# A helical minibinder against a Hetaerina americana rhodanese domain

The surface this binder covers is mostly polar, with an acidic stretch beside an arginine-rich loop and helix. It belongs to rhodanese domain-containing protein CG4456-like isoform X4 from Hetaerina americana, and the sequence shown may be a single domain.

Target: MMKWSIFFAAVSTVFWVSRAMEHTDLDYNELIEVRKSRDILLIDVRNRDELEGGSIPDSINVPLGELEAALKMDDQEFETQYKHKKPEKDAEIVFSCRSGNRSRRAMDLARTLGYDKSKHYIGGWLDWAEKTKN

Starting binder, 93 residues: SGRDRRYYRRARRLARQIERAARNPGNQRQVERLLRRLARVIKRWAPGSGEINGIVEDLQDFVGDPRARRKFLKSVKDLQKALRKYYRRRLAQ

A model of the two together, with the target as the first chain:
């Protein structure tokens, strides 16, 4: 009897941790749904010249090489440089790049800086452009 | 300049070789070797091009993943366009 109770508690804890980790990686449909259902900040971490070919609507651009300094600078400096209010630590930020690698690194960095609701769009600009072309 | 022309020709040739080799999934080791050579050329010629370096980084991530094959082939074509665009901008300077 007592062994089974410990087993159920341990299994529940592992299941909960696994489910929490799965919520950080958004595909296209999940990104669309999240943007409809709640207020998120989409940050494109591509380099500035990559945006010449297009960007996801209502995103801001903070190149990955600038991201740590950007999240550490004061609010007014951030707003002047990126034309957007600096996100609060509890903000839900979704990072995007071209294909998913840089945005995962951006998410991991932001989480180390206390942005614990950070996620990333795994498909990136390649996926977005393909799914939204006429 | 003559330097830009030599680098562009070398990078273009490598990108075309990568495209041809990548048509057969059995050529993965050859594609990886060509991609390493291309990355070295880009580091010497166009280290400041975010577009070119971003595409090269994606190619390096995709090359070992069979599920990313379509993205790989598209990205090789995007690279060829980016190389030509960068070269034309260098000539205008």
């Amino acid at each position: 009897m007592m062994k089974w109770s410990i087993f159920f508690a341990a299994v529940s804890t592992v299941f909960w941790v696994s489910r929490a980790m799965e919520h950080t990686d958004l595909d296209y449909n999940e990104l669309i749904e999240v943007r409809k259902s709640r207020d998120i900040l989409l940050i494109d971490v591509r380099n500035r010249d990559e945006l010449e070919g297009g960007s996801i609507p209502d995103s801001i651009n903070v190149p990955l090489g600038e991201l740590e300094a950007a999240l550490k600078m004061d609010d007014q400096e951030f707003e002047t440089q990126y034309k957007h209010k600096k996100p609060e630590k509890d903000a839900e930020i979704v990072f995007s790049c071209r294909s998913g690698n840089r945005s995962r690194r951006a998410m991991d960095l932001a989480r180390t800086l206390g942005y614990d609701k950070s996620k990333h769009y795994i498909g990136g600009w390649l996926d977005w452009a393909e799914k939204t072309k006429n | 300049s003559g330097r830009d022309r030599r680098y562009y020709r070398r990078a273009r040739r490598l990108a075309r070789q990568i495209e041809r080799a990548a048509r057969n999934p059995g050529n993965q080791r050859q594609v990886e070797r060509l991609l390493r050579r291309l990355a070295r050329v880009i580091k010497r010629w166009a280290p400041g091009s975010g577009e070119i370096n971003g595409i090269v980084e994606d190619l390096q991530d995709f090359v070992g993943d069979p599920r990313a094959r379509r993205k790989f082939l598209k990205s090789v074509k995007d690279l060829q366009k980016a190389l030509r665009k960068y070269y034309r901008r260098r000539l205008a300077q």

The binder's third and fourth helices face target Asp49, Glu50 and Glu52 on the acidic side, and Arg98, Ser99, Asn101, Arg102 and Arg105 on the basic side. All structures and effects of edits here are computed predictions, not measurements. Every edit is to the binder, and each mutant is built on and compared with the current lead, the best design so far.

## 1. p.Asp58Arg

Binder Asp58, in helix 3, forms a salt bridge with target Arg98 and a hydrogen bond with Ser99. Arginine here probably impairs binding severely. No reliable bound arrangement emerges, plausibly because a long positive side chain replaces a short acid beside a target arginine.

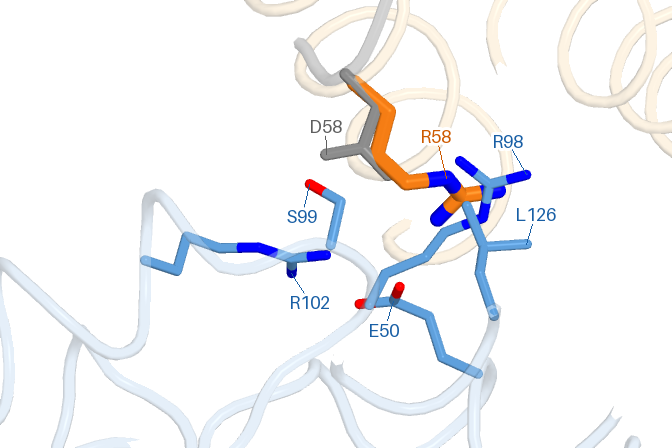
p.Asp58Arg overlaid on the lead's pose near target Arg98 and Ser99, with the old side chain gray, the new one orange and target residues blue. Each close-up shows one of several predicted models, with close polar atoms joined by dashes; the discussion ignores those that don't recur across predictions.

## 2. p.Asp78Trp

From helix 4, binder Asp78 also pairs with target Arg98. On a quick pass, tryptophan seems to hurt predicted binding badly. The binder has no dependable placement, and either the lost charge or the bulky ring could be responsible.

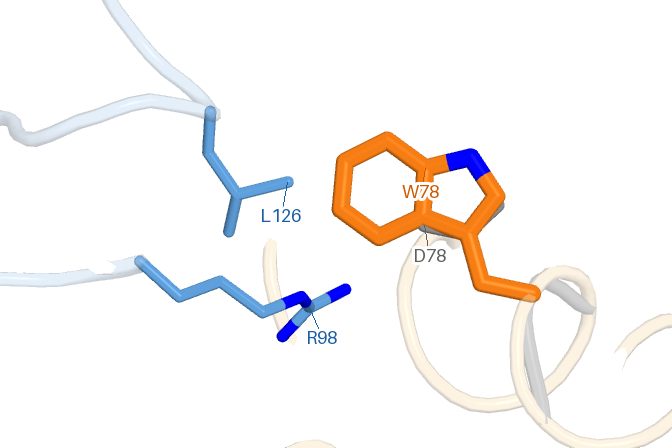
p.Asp78Trp overlaid on the lead's pose, with target Arg98 and Leu126.

## 3. p.Glu51Val and p.Leu73Arg

Binder Glu51, in helix 3, makes a backbone hydrogen bond to target Asp49, while Leu73, in helix 4, has no persistent target contact. Predicted binding strength for this mutant seems higher than for the current lead, and both edits carry forward.

Val51 keeps the backbone bond and rests against target Asp49 and Glu50, while Arg73 makes no lasting contact. Removing an acid beside two target acids may relieve repulsion, but this mutant cannot assign the gain to either edit.

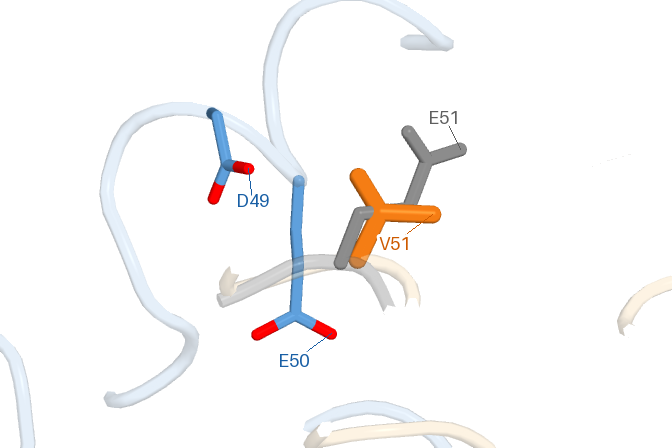
p.Glu51Val beside target Asp49 and Glu50.

## 4. p.Asp58Trp

Binder Asp58 links target Arg98 and Ser99 in the current lead. Tryptophan probably weakens binding greatly. The complex becomes uncertain, which suggests that a large neutral ring cannot stand in for the compact carboxylate.

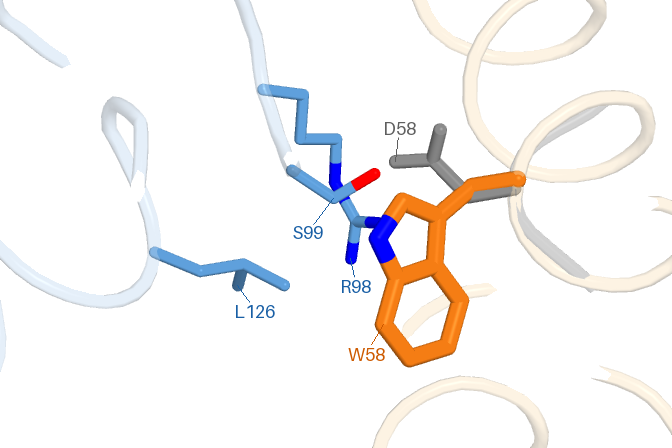
p.Asp58Trp overlaid on the lead's pose, with target Arg98, Ser99 and Leu126.

## 5. p.Glu57Phe

Binder Glu57, in helix 3, forms a salt bridge with target Arg105. At first look, phenylalanine seems to hurt modelled binding. The ring lies against target Asn101, Arg102 and Arg105, but this wider contact apparently does not repay the lost charge pair.

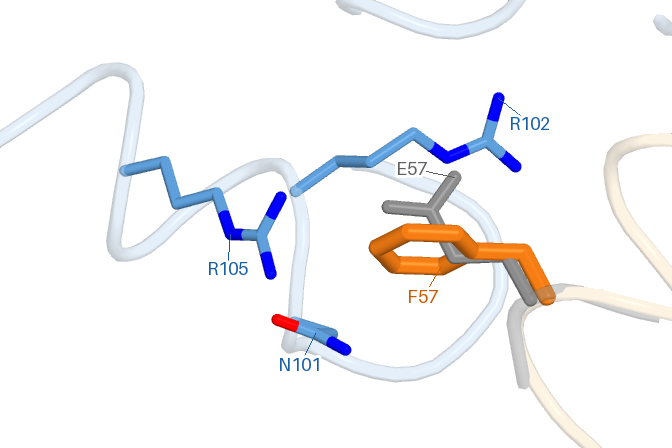
p.Glu57Phe with target Asn101, Arg102 and Arg105.

## 6. p.Gly50Arg

Binder Gly50, in helix 3, hydrogen-bonds through its backbone to target Asp49. With arginine, predicted binding seems far weaker than for the current lead. No trustworthy pose results, despite the nearby target acids. The close backbone approach may leave little room for a side chain.

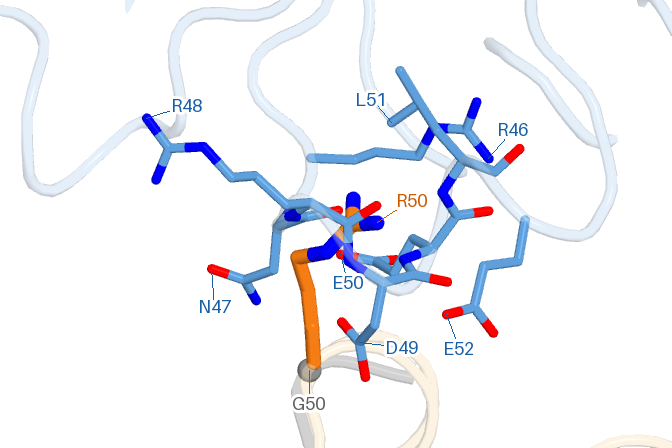
p.Gly50Arg overlaid on the lead's pose, with target residues Arg46 through Glu52.

## 7. p.Ser75Leu

Binder Ser75, in helix 4, hydrogen-bonds to target Arg98. Leucine probably impairs binding sharply. The binder's position becomes unclear, perhaps because leucine both removes the hydroxyl and crowds the arginine.

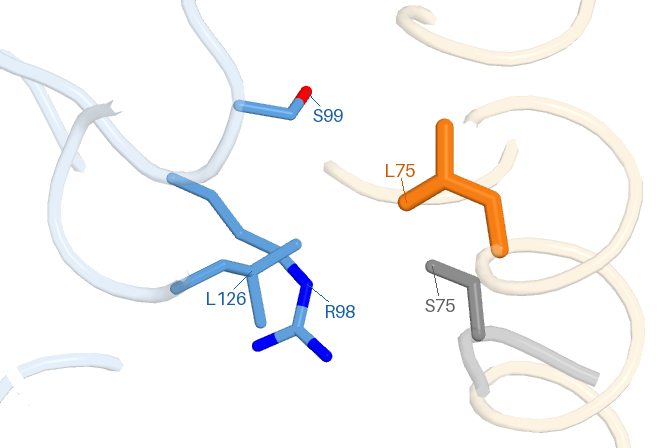
p.Ser75Leu with target Arg98, Ser99 and Leu126.

## 8. p.Glu57Arg and p.Phe62Asn

In helix 3, binder Glu57 pairs with target Arg105, and Phe62 leans on target Ser99. A quick pass suggests these edits do great harm to predicted binding. There is no convincing complex to inspect. Repulsion from target Arg105 and lost aromatic packing are both plausible causes, and they cannot be separated here.

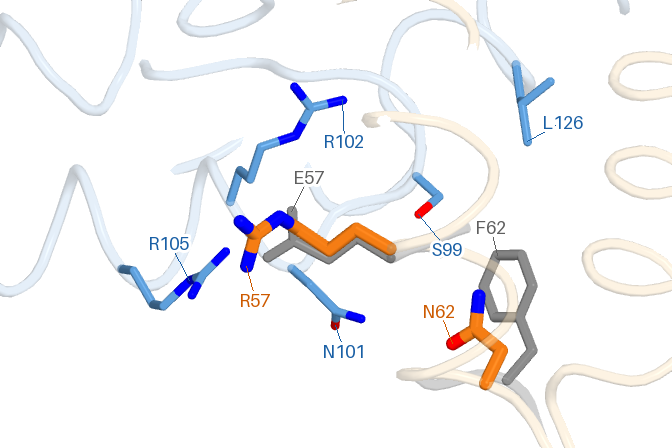
p.Glu57Arg and p.Phe62Asn with target Ser99, Asn101, Arg102, Arg105 and Leu126.

## 9. p.Asp61Asn

Binder Asp61, in helix 3, touches target Asn101 and hydrogen-bonds to it. Computed binding strength for the asparagine mutant seems higher than for the current lead, so the edit is kept. Asn61 still touches target Asn101 but loses the hydrogen bond. The contacts do not explain the gain.

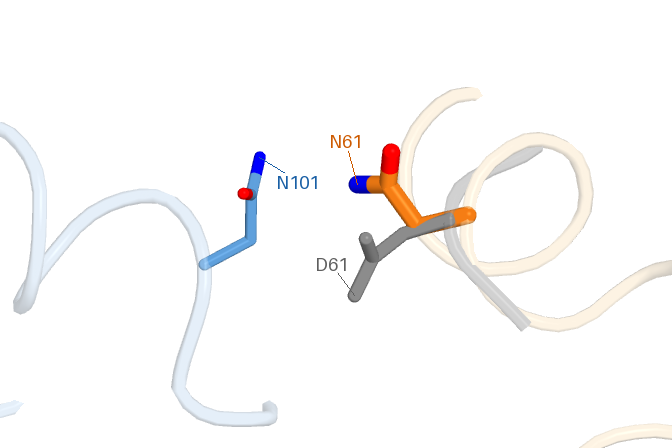
p.Asp61Asn beside target Asn101.

## 10. p.Asp58Asn and p.Arg89Met

Binder Asp58 engages target Arg98 and Ser99, while Arg89, in helix 4, forms a salt bridge with target Glu52. Together these edits probably impair binding severely, and no credible pose remains. Asparagine preserves the size of aspartate, but each edit removes a charge pair, so neither can be blamed alone.

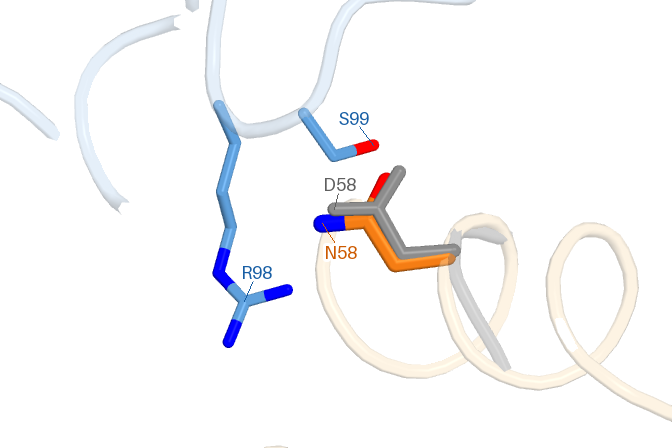
p.Asp58Asn overlaid on the lead's pose, with target Arg98 and Ser99.

## 11. p.Gly54Ala

Binder Gly54, in helix 3, only grazes target Glu50 and Arg102. On first inspection, alanine seems to help predicted binding, and this mutant becomes the current lead. Contact with both residues stays marginal, so it does not account for the gain. Alanine favors helices more than glycine does and may steady this one while adding little bulk.

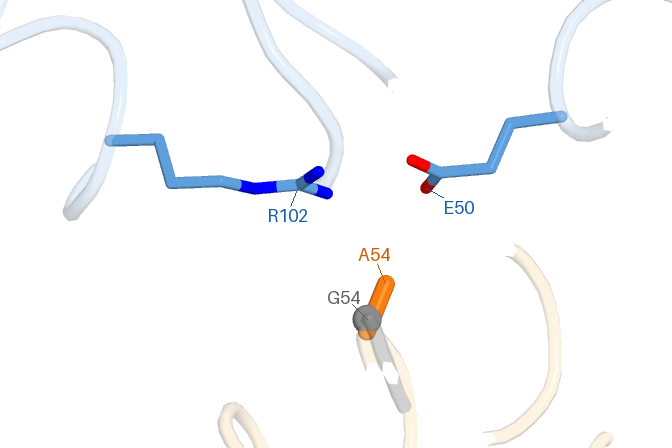
p.Gly54Ala near target Glu50 and Arg102.

## 12. p.Ile55Arg

Binder Ile55, in helix 3, sits against target Arg98. Expected binding strength with arginine seems far below that of the current lead. The binder finds no well-defined position, likely because a nonpolar support for the target arginine becomes a like charge.

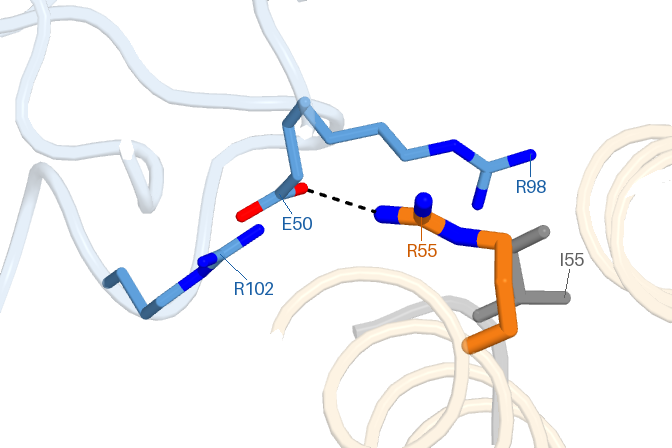
p.Ile55Arg with target Glu50, Arg98 and Arg102.

## 13. p.Val51His and p.Ala54Tyr

Binder Val51 contacts target Asp49 and Glu50, with a backbone bond to Asp49, and Ala54 skims target Glu50 and Arg102. The two edits probably reduce binding greatly.

His51 keeps the backbone bond and the Glu50 contact but no longer packs against Asp49. Tyr54 rests on target Arg102, and the salt bridge from binder Glu57 to target Arg105 disappears. The added bulk may shift helix 3, though neither ring is tested alone.

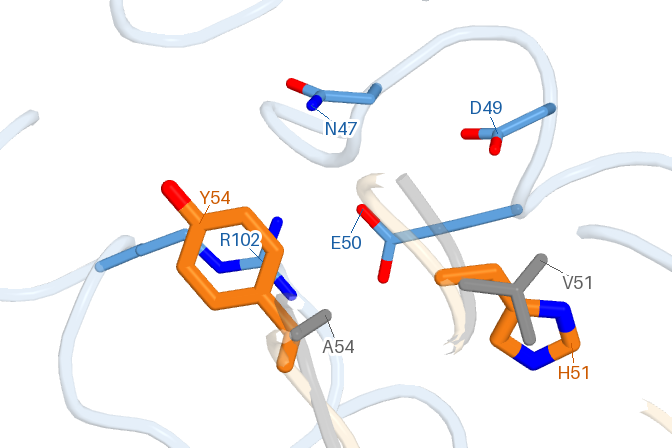
p.Val51His and p.Ala54Tyr with target Asn47, Asp49, Glu50 and Arg102.

## 14. p.Glu57Tyr

Binder Glu57 supplies the charge partner for target Arg105. On a quick pass, tyrosine seems to hurt predicted binding.

Tyr57 hydrogen-bonds to target Arg105 and lies against Arg102, and binder Asn61 regains a contact with target Asn101 that the lead has lost. However, binder Ile55 comes away from target Arg98, and binder Phe62 from target Leu126, which it touches in the lead. As with phenylalanine, a ring appears to be a poor trade for the salt bridge.

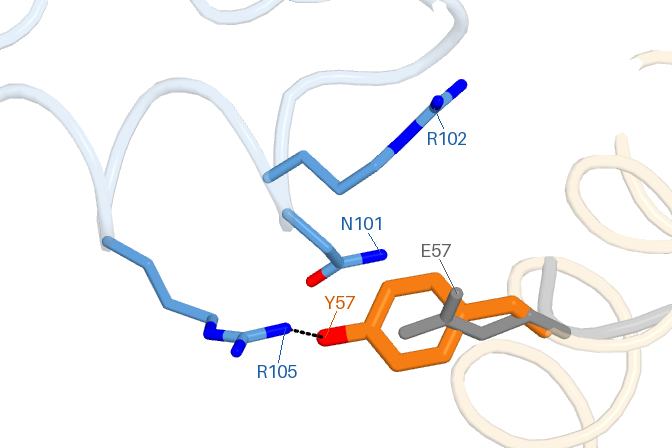
p.Glu57Tyr with target Asn101, Arg102 and Arg105.

## 15. p.Asp58Glu

Binder Asp58 holds target Arg98 by a salt bridge and Ser99 by a hydrogen bond. Modelled binding for the glutamate mutant seems much weaker than for the current lead.

Glu58 keeps both interactions, yet binder Ile55 loses target Arg98 and binder Phe62 loses target Leu126. The extra methylene may push the helix outward, which suggests that length matters here as well as charge.

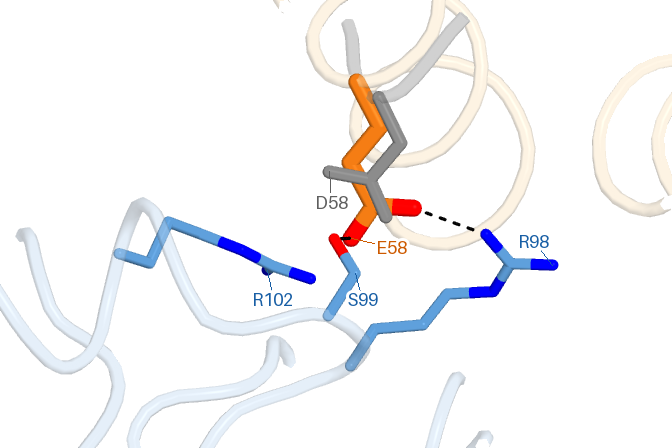
p.Asp58Glu with target Arg98, Ser99 and Arg102.

## 16. p.Val51Asn

Binder Val51 nestles against target Asp49 and Glu50 and bonds to Asp49 through its backbone. Asparagine probably impairs binding. The backbone bond and Glu50 contact survive, but the packing against Asp49 goes, as it does with histidine. Valine's compact, branched shape may fit this spot better.

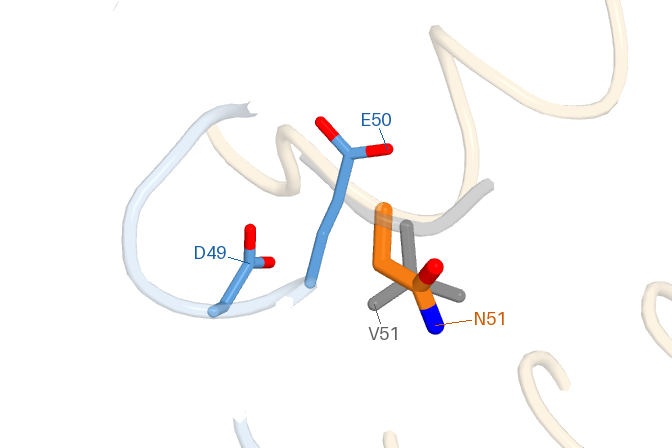
p.Val51Asn beside target Asp49 and Glu50.

## The resulting design

The best design overall is mutant 11, carrying p.Glu51Val, p.Gly54Ala, p.Asp61Asn and p.Leu73Arg. Its interface is confidently modelled, and it is predicted to bind far better than the starting binder.

Final binder: SGRDRRYYRRARRLARQIERAARNPGNQRQVERLLRRLARVIKRWAPGSGVINAIVEDLQNFVGDPRARRKFRKSVKDLQKALRKYYRRRLAQ

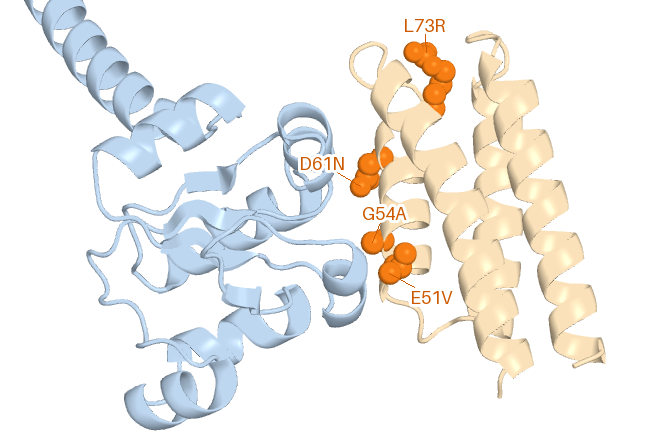
The whole final complex, with the target pale blue, the binder pale orange and side chains that differ from the start as orange spheres.

## What this target wants

The predictions favor a binder built around target Arg98, with short acids at binder positions 58 and 78, a small hydrogen-bonding serine at 75 and nonpolar isoleucine at 55. Asp58, which also reaches target Ser99, looks especially exacting, since even glutamate fares far worse. Nearby, they favor glutamate at binder position 57 for target Arg105 and neutral asparagine over aspartate at 61.

On the acidic side, they favor a close backbone approach to target Asp49 through binder Gly50 and Val51, with alanine at 54. The final model also has binder Phe62 against target Ser99 and Leu126, binder Lys71 against Leu126, and binder Lys85 and Arg89 paired with target Glu52, though none of these binder residues is edited alone.

The predictions argue against placing positive charge beside the target's arginines, trading salt bridges for aromatic contact, or putting large side chains where the binder approaches closely.